Scientist: The target is a GyrI-like domain-containing protein from Negativibacillus: MFSFLRRKPKFTVRVKDYEQDKLVAGMSVTTSKNRLQKDVSSLQKRFQNKRDKLEHLSNPSGTIVVYRQPDDKGYFSYFVGDLVDSCQQDENFEVVTLPAGKYAHISVDFKVPSDLTLAVAKAKYFFFHKWLPDSGYQVIGDIESIELYDRRSNIGLPSMDLIFPVESIQK

The starting minibinder is: SFSREERGTADTYADTFIQFLKALGEYMKTKDLEKMREKALEHAGDNPLLRKIAELLVEFADKNNDKEAMEVFDEFFDLPEFKELFGELI

The predicted pose of the binder on its target:
């Protein structure tokens, strides 16, 4: 091996403190691990078909996916939407509030869309099993994870942020 | 292409690969290969391609049991046999 330099960590976790709620307007489906591919494909198509009816889009813009925790039968809510500044939306949309508080962010880089599955798997494993145990934080609430897509990065360098609601561990 | 994030497919399998990595991490500590196989196949479920990927990972882990789990997982993704199976999966 030519290089004895330490490789840079592939993942950097940043904890951000948000003083304000964030609103996301979109659509959801109740799904499961085995149905997720079909249900998400259908939901994404439905959302795209009505997306131009969204009002009050935030600047900078962003597309948000929210995974909620599964129930005891393995069913969970999958939500897709765009960041908005107002709950005044067409009745076809559900408005989700991401509450003010602390969120851990991991940037996930990928060269092609097919890399995303493996990149997400490595990032989530790193977060939950390498970083979180010694971080001084714990995950909270009914949101399992959030994905943020920056549509302006479509110029061939796509990226996604994985985001996890967290709180400081007391004591 | 705005929707190049055909993200339902990516998200569908990400949890399964998280569970494969967890099983690998436990194997690297315990050296219990049969337990790793059981956990990997459990999460592969009935999907024939995922089951083949799980078995390939188990074989690769056995041959690389002196490395860190994340390192083995990264090297596994570079295997031509893995790339072929994964390409068929997605």
């Amino acid at each position: 091996m030519f290089s004895f330099l330490r490789r840079k960590p592939k993942f950097t976790v940043r904890v951000k403190d948000y003083e304000q709620d964030k609103l996301v307007a979109g659509m959801s489906v109740t799904t499961s691990k085995n149905r997720l591919q079909k249900d998400v494909s259908s939901l994404q198509k439905r959302f795209q078909n009505k997306r131009d009816k969204l009002e009050h889009l935030s600047n900078p813009s962003g597309t948000i996916v929210v995974y909620r925790q599964p129930d005891d039968k393995g069913y969970f809510s999958y939500f897709v939407g765009d960041l908005v500044d107002s709950c005044q939306q067409d009745e076809n949309f559900e408005v989700v509030t991401l509450p003010a508080g602390k969120y851990a962010h991991i940037s996930v880089d990928f060269k092609v869309p097919s890399d995303l599955t493996l990149a997400v798997a490595k990032a989530k494993y790193f977060f939950f099993h390498k970083w979180l145990p010694d971080s001084g934080y714990q995950v909270i609430g009914d949101i399992e994870s959030i994905e943020l897509y920056d549509r302006r990065s479509n110029i061939g360098l796509p990226s996604m942020d994985l985001i996890f609601p967290v709180e400081s561990i007391q004591k | 292409s705005f929707s190049r994030e055909e993200r339902g497919t990516a998200d569908t399998y990400a949890d399964t690969f998280i569970q494969f990595l967890k099983a690998l991490g436990e194997y690297m500590k315990t050296k219990d290969l049969e337990k790793m196989r059981e956990k990997a196949l459990e999460h592969a479920g009935d999907n024939p391609l995922l089951r083949k990927i799980a078995e390939l990972l188990v074989e690769f882990a056995d041959k690389n049991n002196d490395k860190e789990a994340m390192e083995v997982f990264d090297e596994f993704f570079d295997l031509p046999e893995f790339k072929e199976l994964f390409g068929e999966l997605i």

Colleague: All structures and binding changes here are a model's predictions, computed rather than measured.

Scientist: Is binding diminished when the binder has phenylalanine in place of Tyr13 and methionine in place of Phe17?

Colleague: Yes, predicted binding is diminished. Phe13 rests against target Gln37, which the tyrosine only grazed. Met17 keeps target Leu118 but trades Thr117 for Ala121. The binder also shifts, and neither mutation can be blamed alone. The starting design remains the current lead.

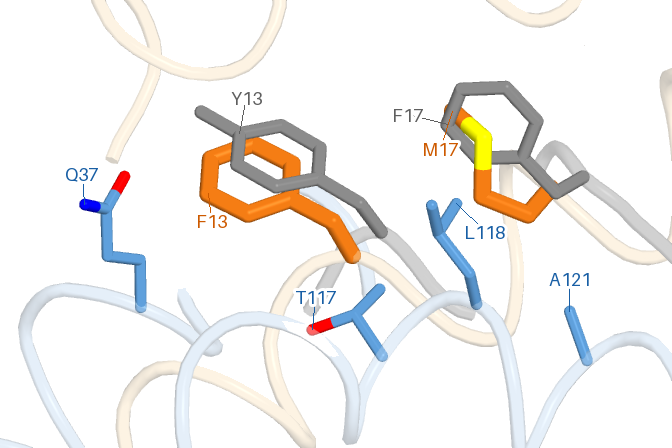
Phenylalanine in place of Tyr13 and methionine in place of Phe17, with old side chains gray, new ones orange, and target Gln37, Thr117, Leu118 and Ala121 blue. These views use one predicted model apiece and draw its polar contacts as dashes; only those that persist from model to model count as bonds in the text.

Scientist: In your opinion, does the variant with tyrosine in place of Leu21 bind more poorly than the current lead?

Colleague: Yes, it is predicted to bind far more poorly. Leu21 lies against target Tyr125, whereas the variant cannot be placed reliably on the target. The larger ring may simply not fit.

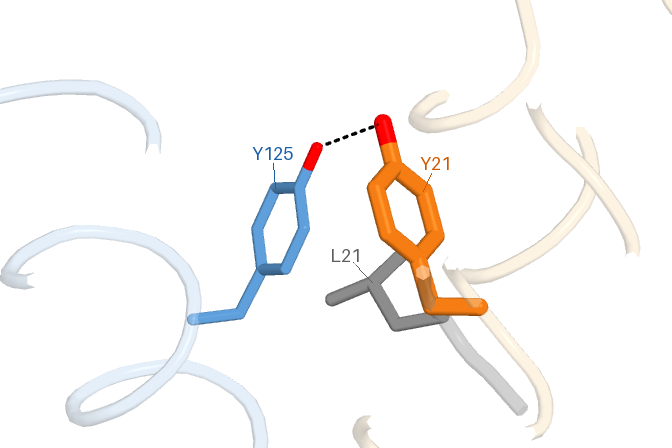
Tyrosine in place of Leu21, with target Tyr125.

Scientist: Does the variant with asparagine in place of Ala10 and threonine in place of Asp11 outperform the current lead?

Colleague: It does, by a large predicted margin, and becomes the current lead. Ala10 had no consistent contact. With the binder repositioned, Asn10 meets target Pro113 and Leu116 and hydrogen-bonds through its backbone to Thr117. Asp11 only brushed target Tyr67, while Thr11 touches target Leu116 and hydrogen-bonds to Glu147. A neutral hydroxyl probably suits that acidic neighbour better than a carboxylate, though the gain belongs to the pair.

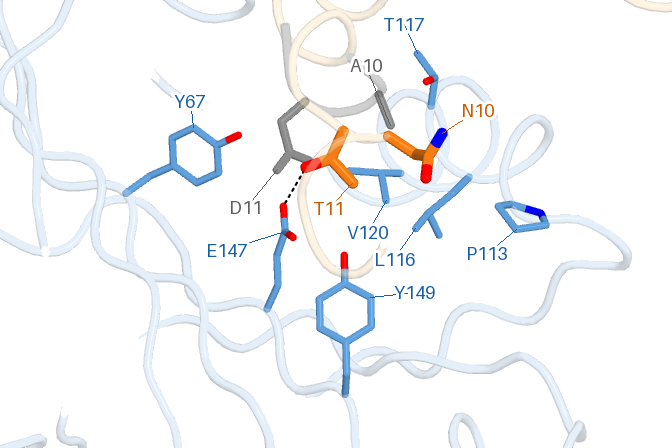
Asparagine in place of Ala10 and threonine in place of Asp11, near target Pro113, Leu116, Thr117 and Glu147.

Scientist: Characterise the outcome of isoleucine in place of Phe2 with arginine in place of Lys22.

Colleague: Predicted binding is essentially unchanged, so neither is kept. Arg22 touches target Tyr125 and His129 as the lysine did. Ile2 gives up the ring's contacts with target Phe110, Pro113 and Tyr149. The contacts do not explain why that costs so little.

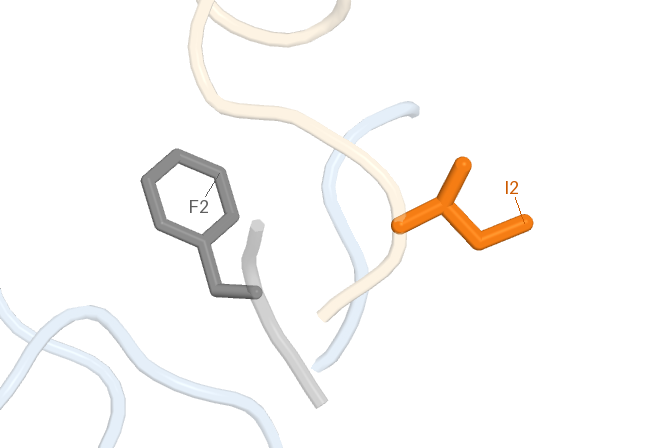
Isoleucine in place of Phe2, with the old binder laid onto the new pose.

Scientist: Is binding diminished with valine in place of Leu21?

Colleague: Yes, it is computed to be weaker, and leucine stays. Valine still touches target Tyr125, but its shorter, beta-branched side chain may fit less snugly and suit the helix less well. Together with the tyrosine result, this suggests a position particular about size and shape.

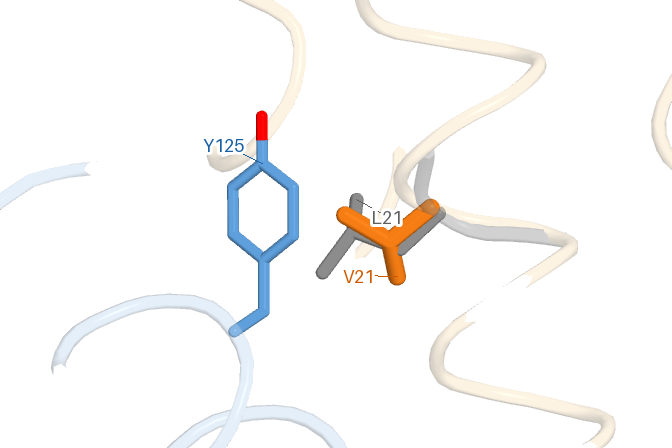
Valine in place of Leu21, beside target Tyr125.

Scientist: Is it true that leucine in place of Arg7, with alanine in place of Asn10, gives poorer binding?

Colleague: No, this variant is predicted to bind more strongly, and both mutations carry forward. Arg7 hydrogen-bonded to target Thr63 and Asn154 but sat near the positive Arg51. Leu7 instead nestles against target Phe110, Pro113 and Tyr149. The restored Ala10 keeps target Pro113 and a backbone hydrogen bond to Thr117. Hydrophobic contact and less charge repulsion plausibly help, although the mutations' effects are not separated.

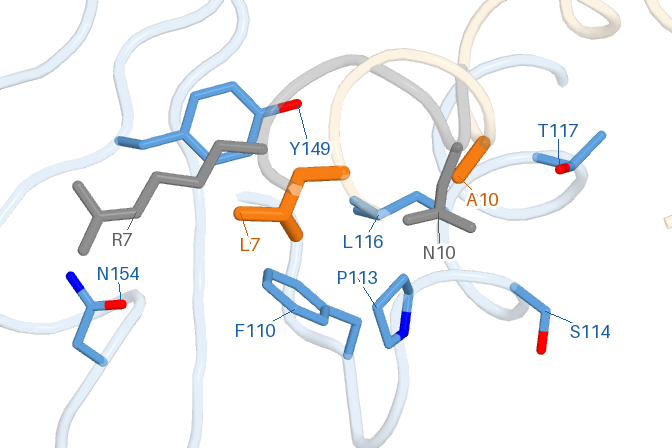
Leucine in place of Arg7 and alanine in place of Asn10, near target Phe110, Pro113, Thr117 and Tyr149.

Scientist: Does the variant with leucine in place of Glu6 and histidine in place of Ala10 outperform the current lead?

Colleague: No, it falls far behind in the prediction and is dropped. Position 6 moves from target Pro113 to Gln44. His10 hydrogen-bonds to target Glu147 and Tyr149 but loses alanine's Pro113 contact and backbone bond to Thr117. The binder shifts, and its Phe2 leaves target Val112 and Pro113. Histidine's bulk may be displacing the first helix.

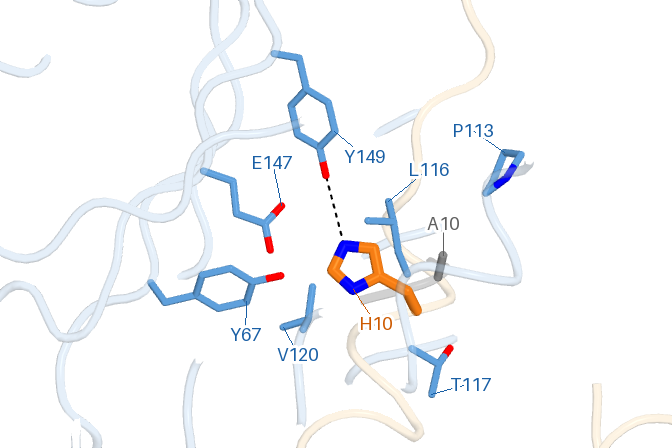
Histidine in place of Ala10, near target Pro113, Thr117, Glu147 and Tyr149.

Scientist: How would you characterise leucine in place of both Glu5 and Lys22?

Colleague: Modelled binding is about the same, and the current lead stands. Leu5 still touches target Ser41 and Lys45, without glutamate's hydrogen bond and salt bridge. Leu22 retains target Tyr125 and His129. Those polar bonds appear dispensable in this pairing.

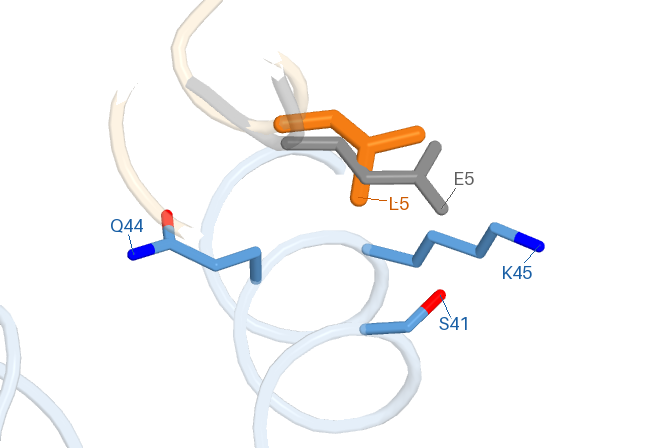
Leucine in place of Glu5, with target Ser41, Gln44 and Lys45.

Scientist: Is binding diminished with tyrosine in place of both Ser1 and Thr12?

Colleague: Yes, predicted binding drops sharply, so neither is kept. Position 1 only skims the target either way. Tyr12 still meets target Leu36 and Gln37, but loses threonine's Val40 contact and backbone hydrogen bond to Gln37. Binder His43 also loses its bond to target Lys33. Crowding at position 12 is a plausible cause, though it is not isolated.

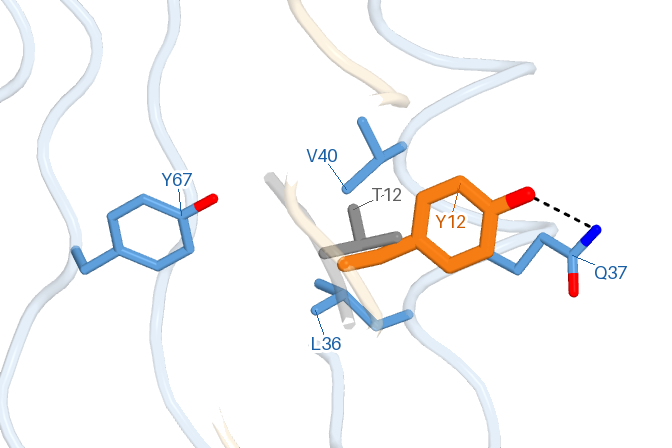
Tyrosine in place of Thr12, with target Leu36, Gln37, Val40 and Tyr67.

Scientist: Would you say that serine in place of Ala10 gives poorer binding than the current lead?

Colleague: No, expected binding is comparable, and alanine stays. Serine keeps the contacts with target Pro113 and Thr117 and adds hydrogen bonds to their backbones. These may only repay the cost of taking a polar group out of water.

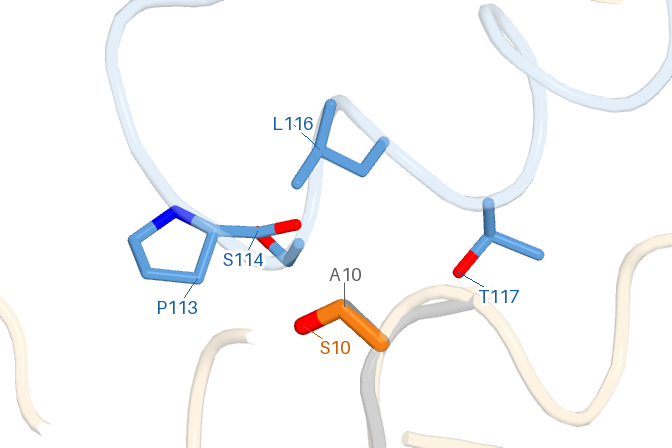
Serine in place of Ala10, near target Pro113, Ser114, Leu116 and Thr117.

Scientist: Is it correct that the variant with histidine in place of Glu6 and phenylalanine in place of Leu7 outperforms the current lead?

Colleague: No, it is predicted to underperform and is set aside. His6 stays against target Pro113, and Phe7 adds target Leu116 to leucine's contacts. However, binder Phe2 loses target Val112, and binder Arg4 loses target Gln44. Accommodating the new rings may cost more nearby than it gains.

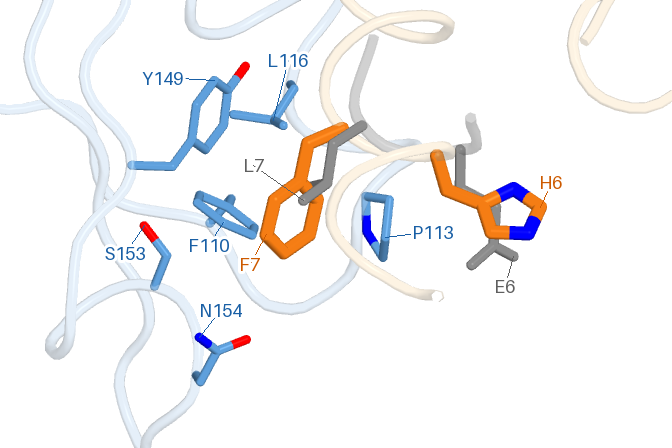
Histidine in place of Glu6 and phenylalanine in place of Leu7, near target Phe110, Pro113, Leu116 and Tyr149.

Scientist: Characterise the outcome of phenylalanine in place of Gly8 with asparagine in place of Tyr13.

Colleague: Computed binding is impaired, so the current lead holds. Gly8 made only glancing contact, while Phe8 reaches target Gln44, Val65 and Tyr149. Asn13 hydrogen-bonds to target Gln37, where tyrosine rested, and touches Thr117. Binder Arg4 loses target Gln44, and its charge now lies near target Arg51. The added ring may be pushing it aside, but either mutation could contribute.

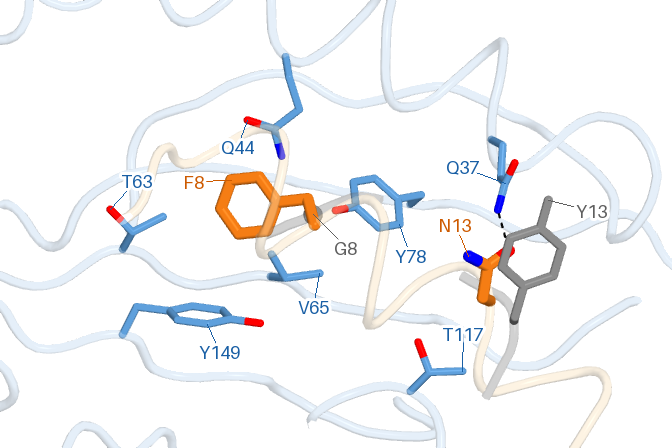
Phenylalanine in place of Gly8 and asparagine in place of Tyr13, near target Gln37, Gln44, Val65, Thr117 and Tyr149.

Scientist: Is binding diminished by leucine in place of Lys22 alone?

Colleague: No, predicted binding is about the same, and lysine stays. Both side chains lie against target Tyr125 and His129, which suggests that the contact needs no positive charge.

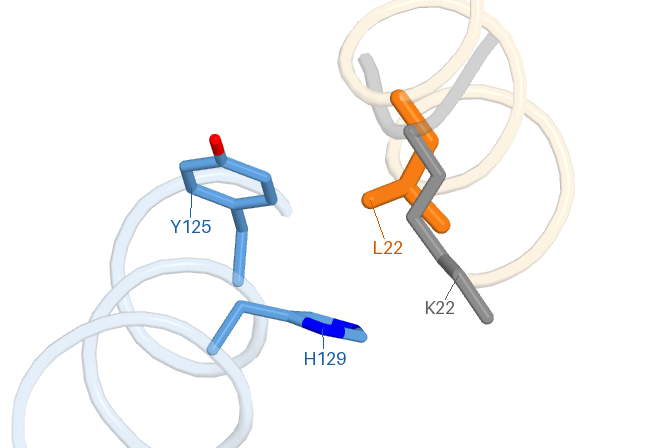
Leucine in place of Lys22, beside target Tyr125 and His129.

Scientist: In your view, does the variant with tyrosine in place of Ile18 bind more poorly?

Colleague: No, it is predicted to bind more strongly and becomes the current lead. Tyr18 keeps isoleucine's contacts with target Ala121 and Lys124, extends to Tyr125 and hydrogen-bonds to His129. Binder Lys22 gives up target Tyr125. A long ring with a polar tip seems well matched to this aromatic stretch of target helix.

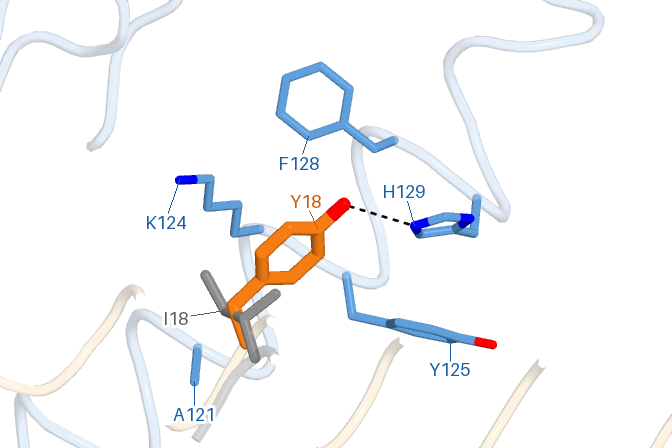
Tyrosine in place of Ile18, with target Ala121, Lys124, Tyr125 and His129.

Scientist: Does the variant with valine in place of both Phe77 and Phe82 outperform the current lead?

Colleague: No, predicted performance is on par, and both phenylalanines stay. In the binder's fourth helix, Val77 keeps target Leu118 but loses Lys122. In the fifth, Val82 loses Leu118. Binder Phe73 now reaches that leucine, which may compensate.

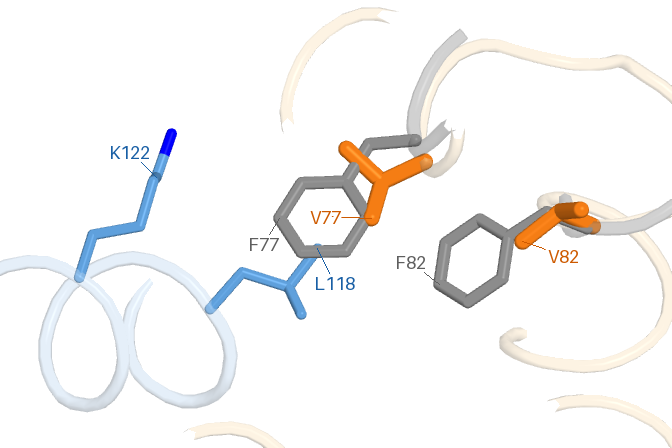
Valine in place of Phe77 and Phe82, with target Leu118 and Lys122.

Scientist: Which design comes out best overall?

Colleague: The one with leucine in place of Arg7, threonine in place of Asp11 and tyrosine in place of Ile18. It is predicted to bind far better than the start, with a confidently modelled interface: SFSREELGTATTYADTFYQFLKALGEYMKTKDLEKMREKALEHAGDNPLLRKIAELLVEFADKNNDKEAMEVFDEFFDLPEFKELFGELI

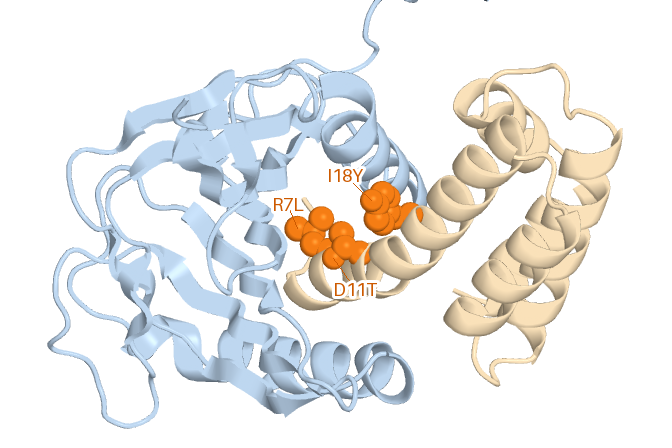
The final complex, target pale blue and binder pale orange, with side chains that differ from the start as orange spheres.

Scientist: What does this target want from a binder?

Colleague: The predictions favor an interface carried mainly by the binder's first helix. They favor leucine at 7 against target Phe110, Pro113 and Tyr149, and threonine at 11 beside target Glu147, though each arrives with a second mutation. Single mutations support tyrosine at 18, reaching target His129, and leucine over valine or tyrosine at 21, against target Tyr125. A small residue, alanine or serine, suffices at 10.

Binder Asp15 forms modelled salt bridges with target Lys33 and Lys124, as does binder Asp74 with target Lys122, but neither is varied. Binder position 22 is tolerant, as 2, 5, 77 and 82 appear to be in paired variants.

The main thing to avoid is extra bulk early in the first helix. Every variant placing a ring at 7, 8, 10 or 12 is predicted to bind worse, always alongside another mutation, even where the ring gains contacts.